Client: Which surface does this minibinder cover? The target is the MazF toxin from Leptotrichiaceae, and the binder has 72 residues.

Target: MIGKIFIALFPYFDIGSRRKGLKERPVLVIGETNDNDCIILPVSTITKKQYFNPEYDIEIDPEKYPKLNLNKLSYIRVHKQAIIYKKALHKEIGDLKVEYGLKYIEVMKKLEGFNKSLLFNNCVF

Starting binder: MPSVEELEEMLRDLIRMGRELKEKDNTQKVVHILITLYFIRRALREGADPEKVYRAIQKVAAVLMAEIRKAQ

Backbone model:
């Protein structure tokens, strides 16, 4: 599953209605944990410039990357790493590592830069 | 220098400690430390140089222990 983009299901709490719900969001899987978890980067649209991080938001233009099946201009958010349950991965929509290997390498290099002091001083990838 | 088996055991113990810390202190820094441990373990299992793996473990362990101490 590493290198694939999935639609993941996220619980959220709507403060206005005081109800829980589920949101569907694309994620890039970059690793696996022991049993039931995976490591992901969010794949998001960014509607306001103030939320854009020029160093760690990597643009994915659906016209340049059509096999990822993204509907809108999206960003892989390298600085927003998360650990989620594998069961939250609902549907595979693309394979960045297989179909766009150079772009996957770009993402992983930015991730390394973000995690520099801990991940890659002495580790081979 | 620890053997590959000993490095696996060290990583298992550190990952357990990182997971326990995340339950108490679910910050981005703690999540990052735990993710780093998983990547080091993957590197070891994919045949990375054990000496380089050991040095990475020592660095991440120091950071993890500092965060555990802060949470006490």
């Amino acid at each position: 599953m590493i290198g694939k983009i999935f639609i993941a299901l996220f619980p959220y709490f709507d403060i206005g209605s005081r109800r829980k719900g589920l949101k569907e969001r694309p994620v890039l899987v970059i690793g696996e944990t022991n049993d039931n978890d995976c490591i992901i980067l969010p794949v998001s649209t960014i509607t306001k410039k103030q939320y854009f991080n020029p160093e760690y938001d990597i643009e994915i233009d659906p016209e340049k990357y059509p096999k990822l099946n993204l509907n809108k201009l999206s960003y892989i958010r390298v600085h927003k790493q998360a650990i989620i349950y594998k069961k939250a991965l609902h549907k595979e929509i693309g394979d960045l590592k297989v179909e766009y290997g150079l772009k996957y390498i770009e993402v992983m290099k930015k991730l390394e830069g973000f995690n520099k002091s801990l991940l890659f001083n002495n580790c081979v990838f | 220098m620890p053997s590959v088996e000993e490095l696996e055991e060290m990583l298992r113990d550190l990952i357990r400690m990182g997971r326990e810390l995340k339950e108490k202190d679910n910050t981005q820094k703690v999540v990052h430390i735990l993710i780093t441990l998983y990547f080091i373990r993957r590197a070891l299992r994919e045949g990375a140089d054990p000496e380089k793996v050991y040095r990475a473990i020592q660095k991440v362990a120091a950071v993890l222990m500092a965060e555990i101490r802060k949470a006490q």

Consultant: It covers a largely hydrophobic patch formed by the target's strand residues I30, I39 and I83 and helical residues L111, L118 and L119, with T33 and Q81 on adjoining loops. The binder lays helix 2 across it, making contact through H32, L34, I35, T36, Y38 and F39, while its Q28 and R42 hydrogen-bond to the target's backbone. All the complexes here are models, so structures and binding outcomes alike are computed rather than measured.

Client: What does the substitution R19->T do in the binder's helix 1?

Consultant: It is predicted to leave binding about the same. Neither arginine nor threonine makes a lasting target contact here. Elsewhere, binder V63 comes against target L119, with no evident benefit. The starting design remains the parent, meaning the best design so far, from which the next candidate is made.

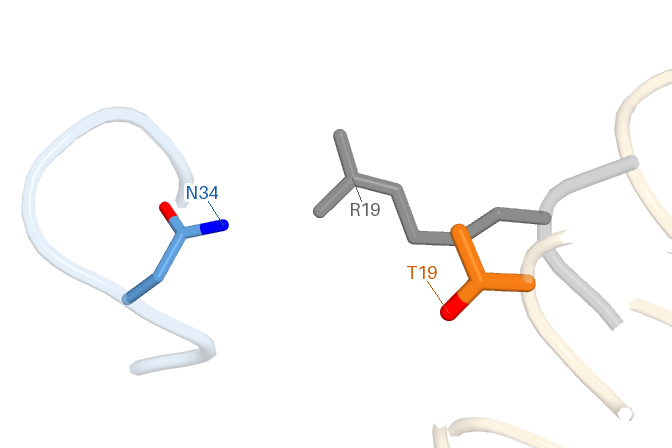
R19->T is shown near target N34, with the old side chain gray, the new one orange and the target residue blue. These views use one predicted model apiece and draw its polar contacts as dashes; the text counts only contacts that most of the models share.

Client: And H32->N, in helix 2?

Consultant: This is predicted to strengthen binding greatly. Histidine rests against target L118. Asparagine keeps that contact, adds target F114 and forms a hydrogen bond to target Q81. Binder Q28 also gains contact with target K80, although binder T36 eases away from target L119. The compact amide probably suits a spot where a polar partner lies beside hydrophobic side chains. This candidate becomes the parent.

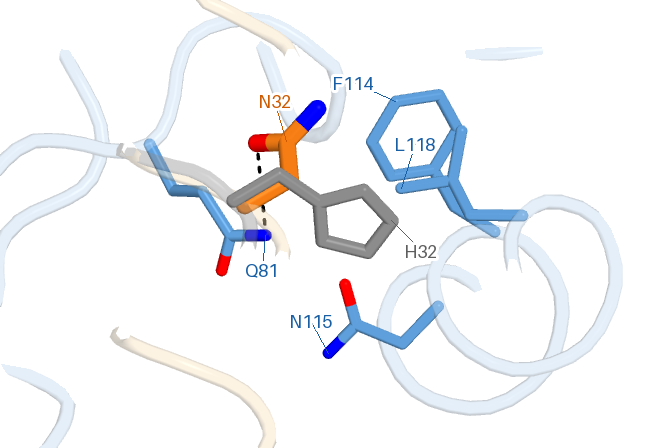
H32->N is shown with target Q81, F114, N115 and L118.

Client: What about T36->L, one turn along that helix?

Consultant: The models predict stronger binding. Threonine only grazes target N115 and L119, whereas leucine sits firmly against both. Its longer, nonpolar side chain plausibly fills the space up to the target's helix, and leucine also tends to favor helical structure. L36 joins N32 in the new parent.

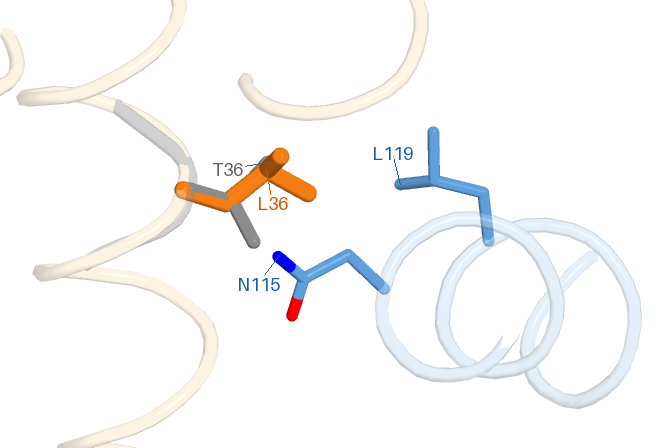
T36->L is shown with target N115 and L119.

Client: How does V63->L fare, in helix 3?

Consultant: Predicted binding hardly moves. Valine skims target L119 and N122, and leucine adds only a similarly faint touch on target L118. Binder K59 loses the contact it has with target L119 in the parent. The extra bulk creates no close fit, and V63 stays.

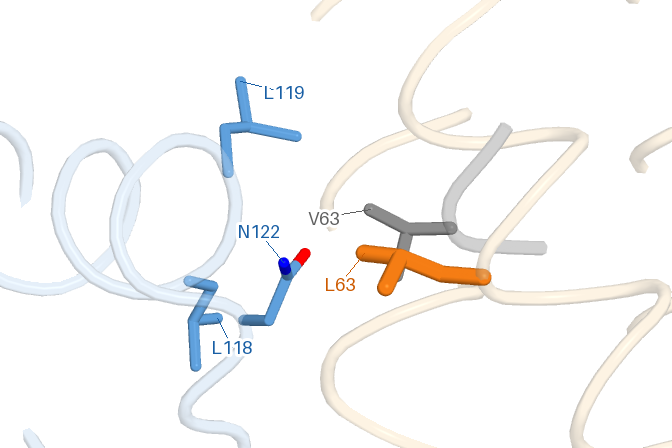
V63->L is shown with target L118, L119 and N122.

Client: What happens with D13->E, in helix 1?

Consultant: No real change in binding is predicted. Glutamate keeps the negative charge and adds a little length, but neither side chain engages the target consistently. The parent stands.

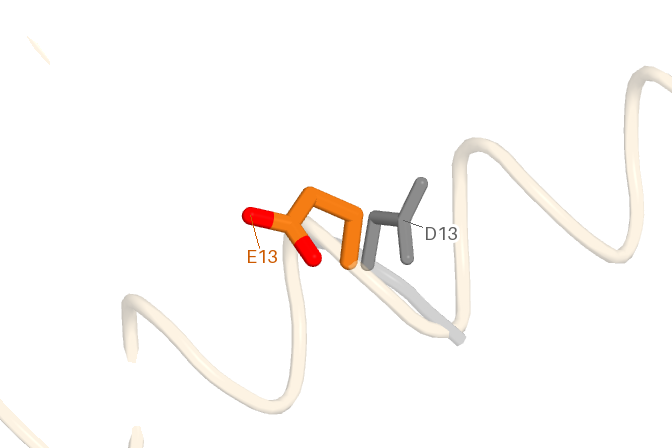
D13->E is shown, with no target residue close enough to draw.

Client: And Q58->R, in helix 3?

Consultant: Binding is expected to stay much as it is. Glutamine has no stable partner on the target, and arginine finds none despite its reach and positive charge. The substitution is not carried forward.

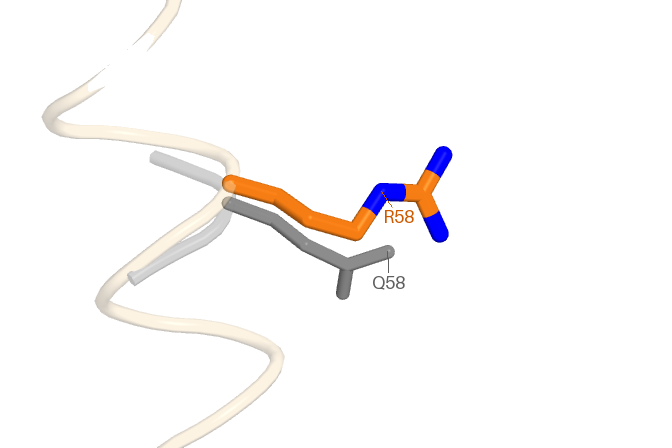
Q58->R is shown, with no target residue within drawing range.

Client: What does I35->M do, in the middle of helix 2?

Consultant: It is predicted to weaken binding sharply. In the parent, isoleucine nestles among target I39, Q81, A82 and I83. Methionine loses A82, and the binder shifts on the target. Binder N32 loses its hydrogen bond to target Q81 and its contact with target F114, and binder Y38 leaves target I39. A new contact between binder F39 and target N115 does not compensate.

Both side chains are hydrophobic, so shape is the likely issue: branched isoleucine seems to seat the helix in a way that long, flexible methionine cannot. I35 is kept.

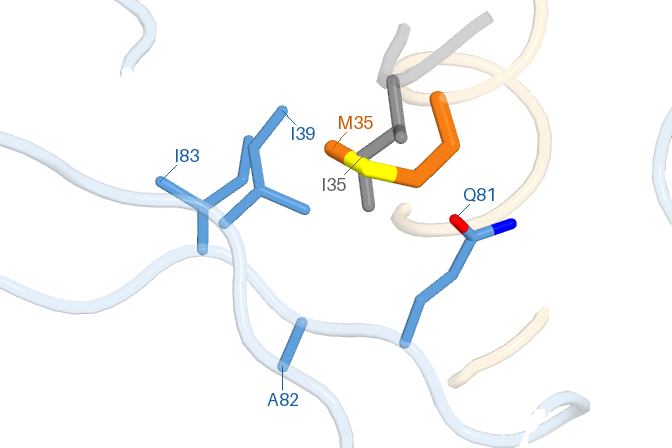
I35->M is shown with target I39, Q81, A82 and I83.

Client: And I35->K, at the same position?

Consultant: Predicted binding is far weaker. The models give no reliable placement for this candidate, so lysine's contacts cannot be described. A reasonable inference is that a long, charged side chain fits poorly where isoleucine meets target I39, A82 and I83, since burying a charge among nonpolar groups is costly. The parent is unchanged.

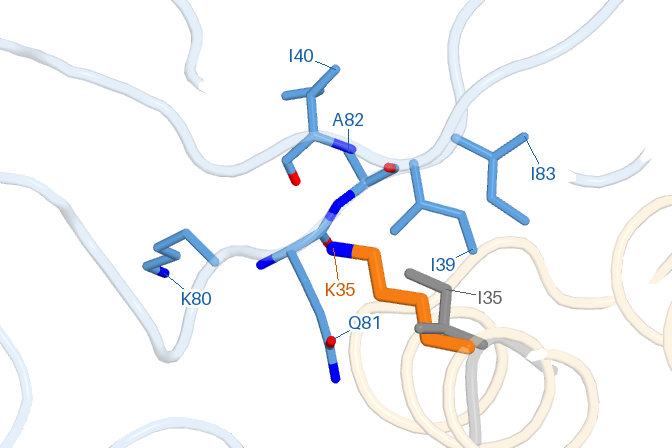
I35->K is shown laid onto the parent's pose, with target I39, I40, K80, Q81, A82 and I83.

Client: How about E67->V, in helix 3?

Consultant: The prediction is for essentially unchanged binding. Neither the acidic glutamate nor the nonpolar valine holds a contact with the target, so the added hydrophobic surface apparently goes unused. E67 remains.

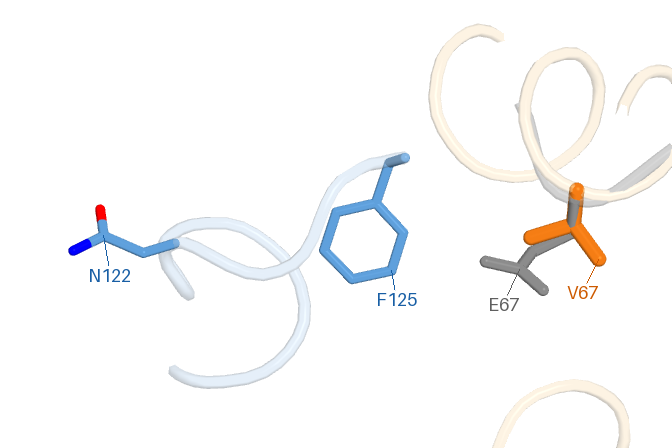
E67->V is shown near target N122 and F125.

Client: What comes of N32->M, back in helix 2?

Consultant: A large weakening of binding is predicted. Methionine lies against target Q81 and L118, but the hydrogen bond to Q81 and the contact with target F114 are gone. Elsewhere, binder V31 gains target I83, while binder K59 loses target L119. Touching Q81 seems a poor replacement for hydrogen-bonding to it, and the parent keeps N32.

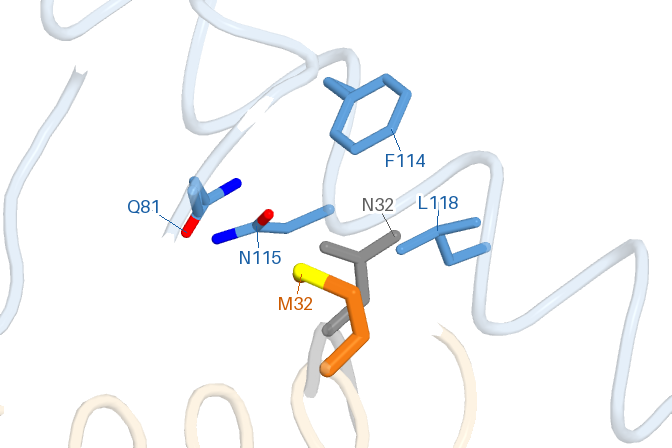
N32->M is shown with target Q81, F114, N115 and L118.

Client: And Q28->Y, toward the start of helix 2?

Consultant: That is predicted to weaken binding severely. Glutamine leans on target K80 and hydrogen-bonds to the backbone of target Q81. Tyrosine merely brushes K80 and makes no such bond, and binder K59 again loses target L119. The rigid ring presumably cannot put its hydroxyl where the amide sits. This candidate is set aside.

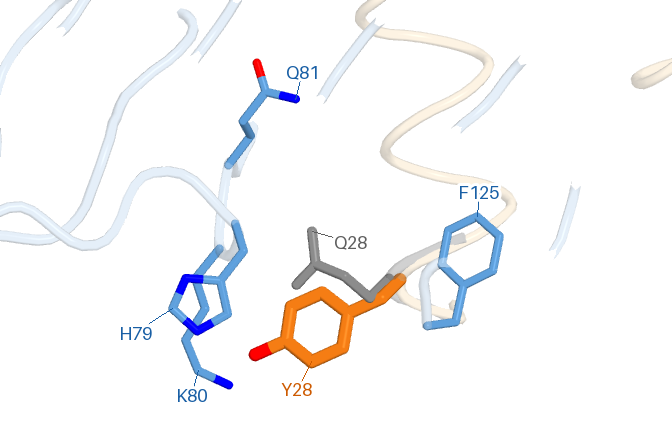
Q28->Y is shown with target H79, K80, Q81 and F125.

Client: What about Q28->E?

Consultant: Binding is predicted to weaken, though less than with tyrosine. Glutamate forms a salt bridge with target K80 but gives up the hydrogen bond to the backbone of target Q81. It has nearly glutamine's shape, yet its carboxylate cannot donate a hydrogen bond, which may explain the loss. The backbone bond appears to be worth more here than the charge pair, and Q28 stays.

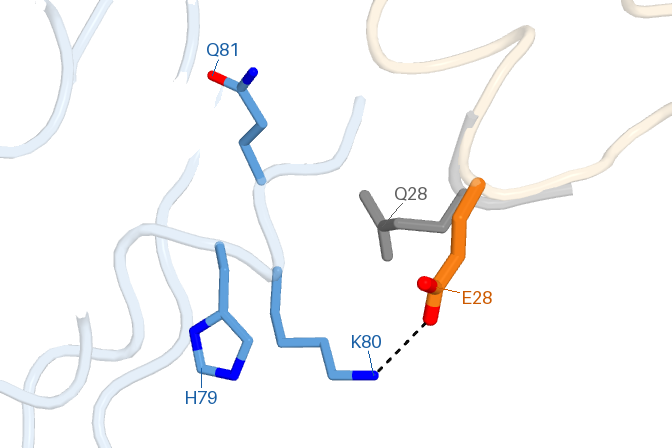
Q28->E is shown with target H79, K80 and Q81.

Client: How does N32->L compare with the parent?

Consultant: It is expected to bind much more weakly. Leucine contacts target Q81, F114 and L118, the same partners as asparagine, but cannot hydrogen-bond to Q81. Methionine lacks that bond too, which points to the polar interaction as the important feature. Binder K59 also loses target L119, but that happens with V63->L at no evident cost. N32 is retained.

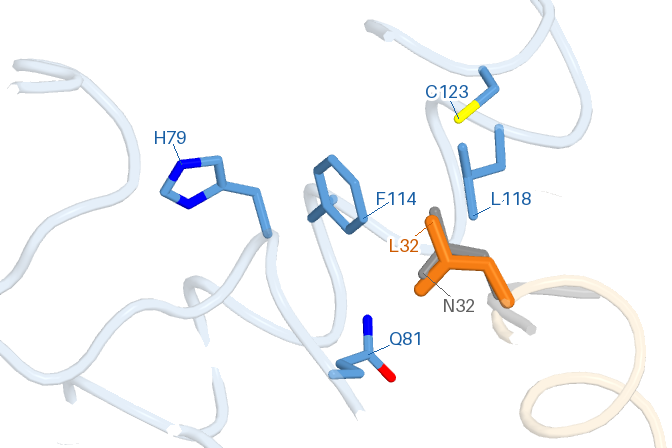
N32->L is shown with target H79, Q81, F114, L118 and C123.

Client: What does Y38->W do, farther along helix 2?

Consultant: The substitution is predicted to weaken binding. Tyrosine lies against target T33 and I39. Tryptophan keeps both, extends to target G31 and E32, and hydrogen-bonds to the backbone of E32. In helix 3, binder V63 gains target F125, while binder K59 and V60 both lose target L119.

The local contacts look richer and do not explain the result. Accommodating the larger ring may compromise the fit elsewhere. The parent keeps Y38.

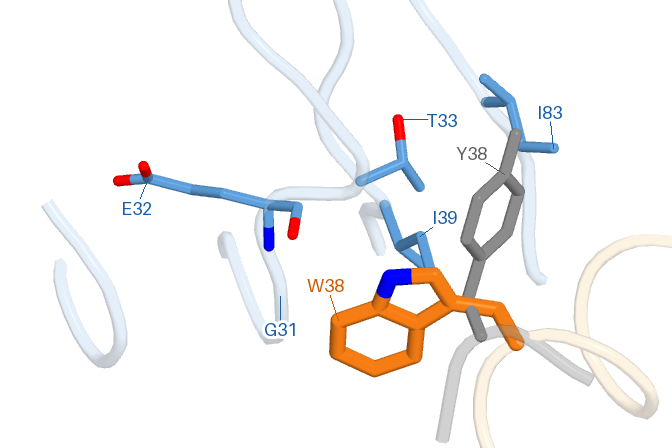
Y38->W is shown with target G31, E32, T33, I39 and I83.

Client: And E23->R, in helix 1?

Consultant: Modelled binding is about level with the parent's. The charge reverses, but neither residue has a persistent contact with the target. E23 is left in place.

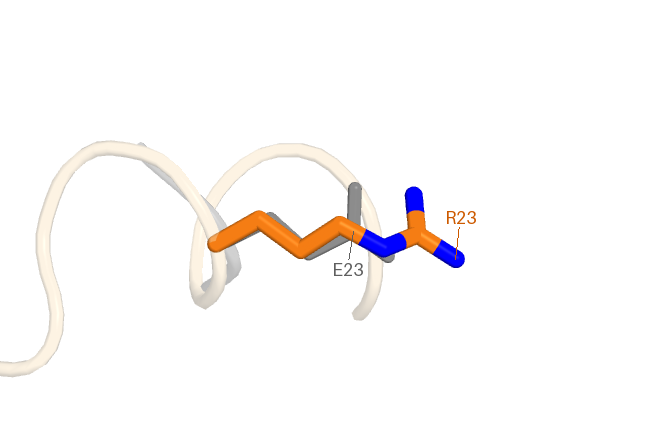
E23->R is shown, with no target residue near enough to appear.

Client: What about V60->A, in helix 3?

Consultant: It is predicted to make little difference to binding. Valine rests on target L119, which the shorter alanine scarcely reaches. That contact alone seems to contribute little, perhaps because binder L36 also covers L119. The parent stays as it is.

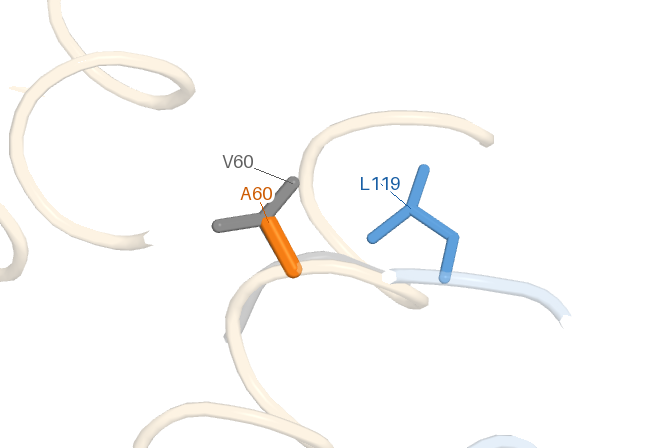
V60->A is shown with target L119.

Client: Which design comes out best overall?

Consultant: The one carrying H32->N/T36->L. It is predicted to bind far more strongly than the starting design, and its interface is modelled with confidence.

Its sequence is: MPSVEELEEMLRDLIRMGRELKEKDNTQKVVNILILLYFIRRALREGADPEKVYRAIQKVAAVLMAEIRKAQ

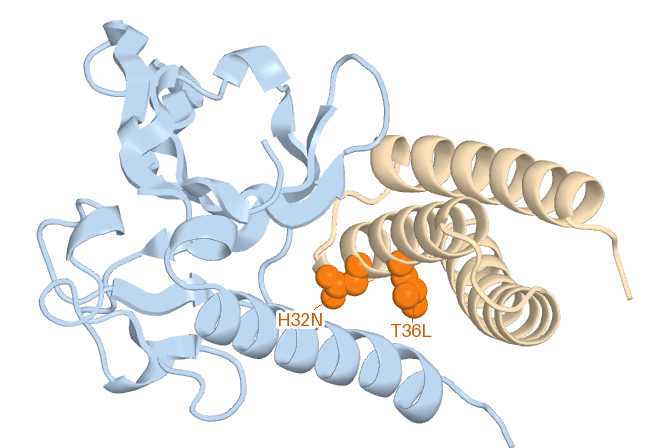
The whole final complex is shown with the target pale blue, the binder pale orange and the side chains changed by H32->N/T36->L as orange spheres.

Client: So what does this target want from a binder?

Consultant: The predictions favor a helix with a closely fitted hydrophobic face and neutral amides toward one end. Binder position 28 favors glutamine, bonded to the backbone of target Q81. Position 32 favors asparagine, which bonds to Q81 while touching target F114 and L118. At binder position 35, branched isoleucine suits the surface around target I39, A82 and I83, and at 36, leucine reaches target N115 and L119. Tyrosine is preferred to tryptophan at 38.

Binder L34, on target I83, and binder F39, on target I30, I39 and L111, complete the hydrophobic face, though no candidate tests them. The substitutions tried in helices 1 and 3 have little predicted effect.

The models argue against methionine or lysine at binder position 35, hydrophobic replacements at 32, and tyrosine or glutamate at 28. A new salt bridge or a larger contact area is no guarantee of stronger predicted binding. The predictions favor keeping the hydrogen bonds to target Q81 and the snug seating of helix 2.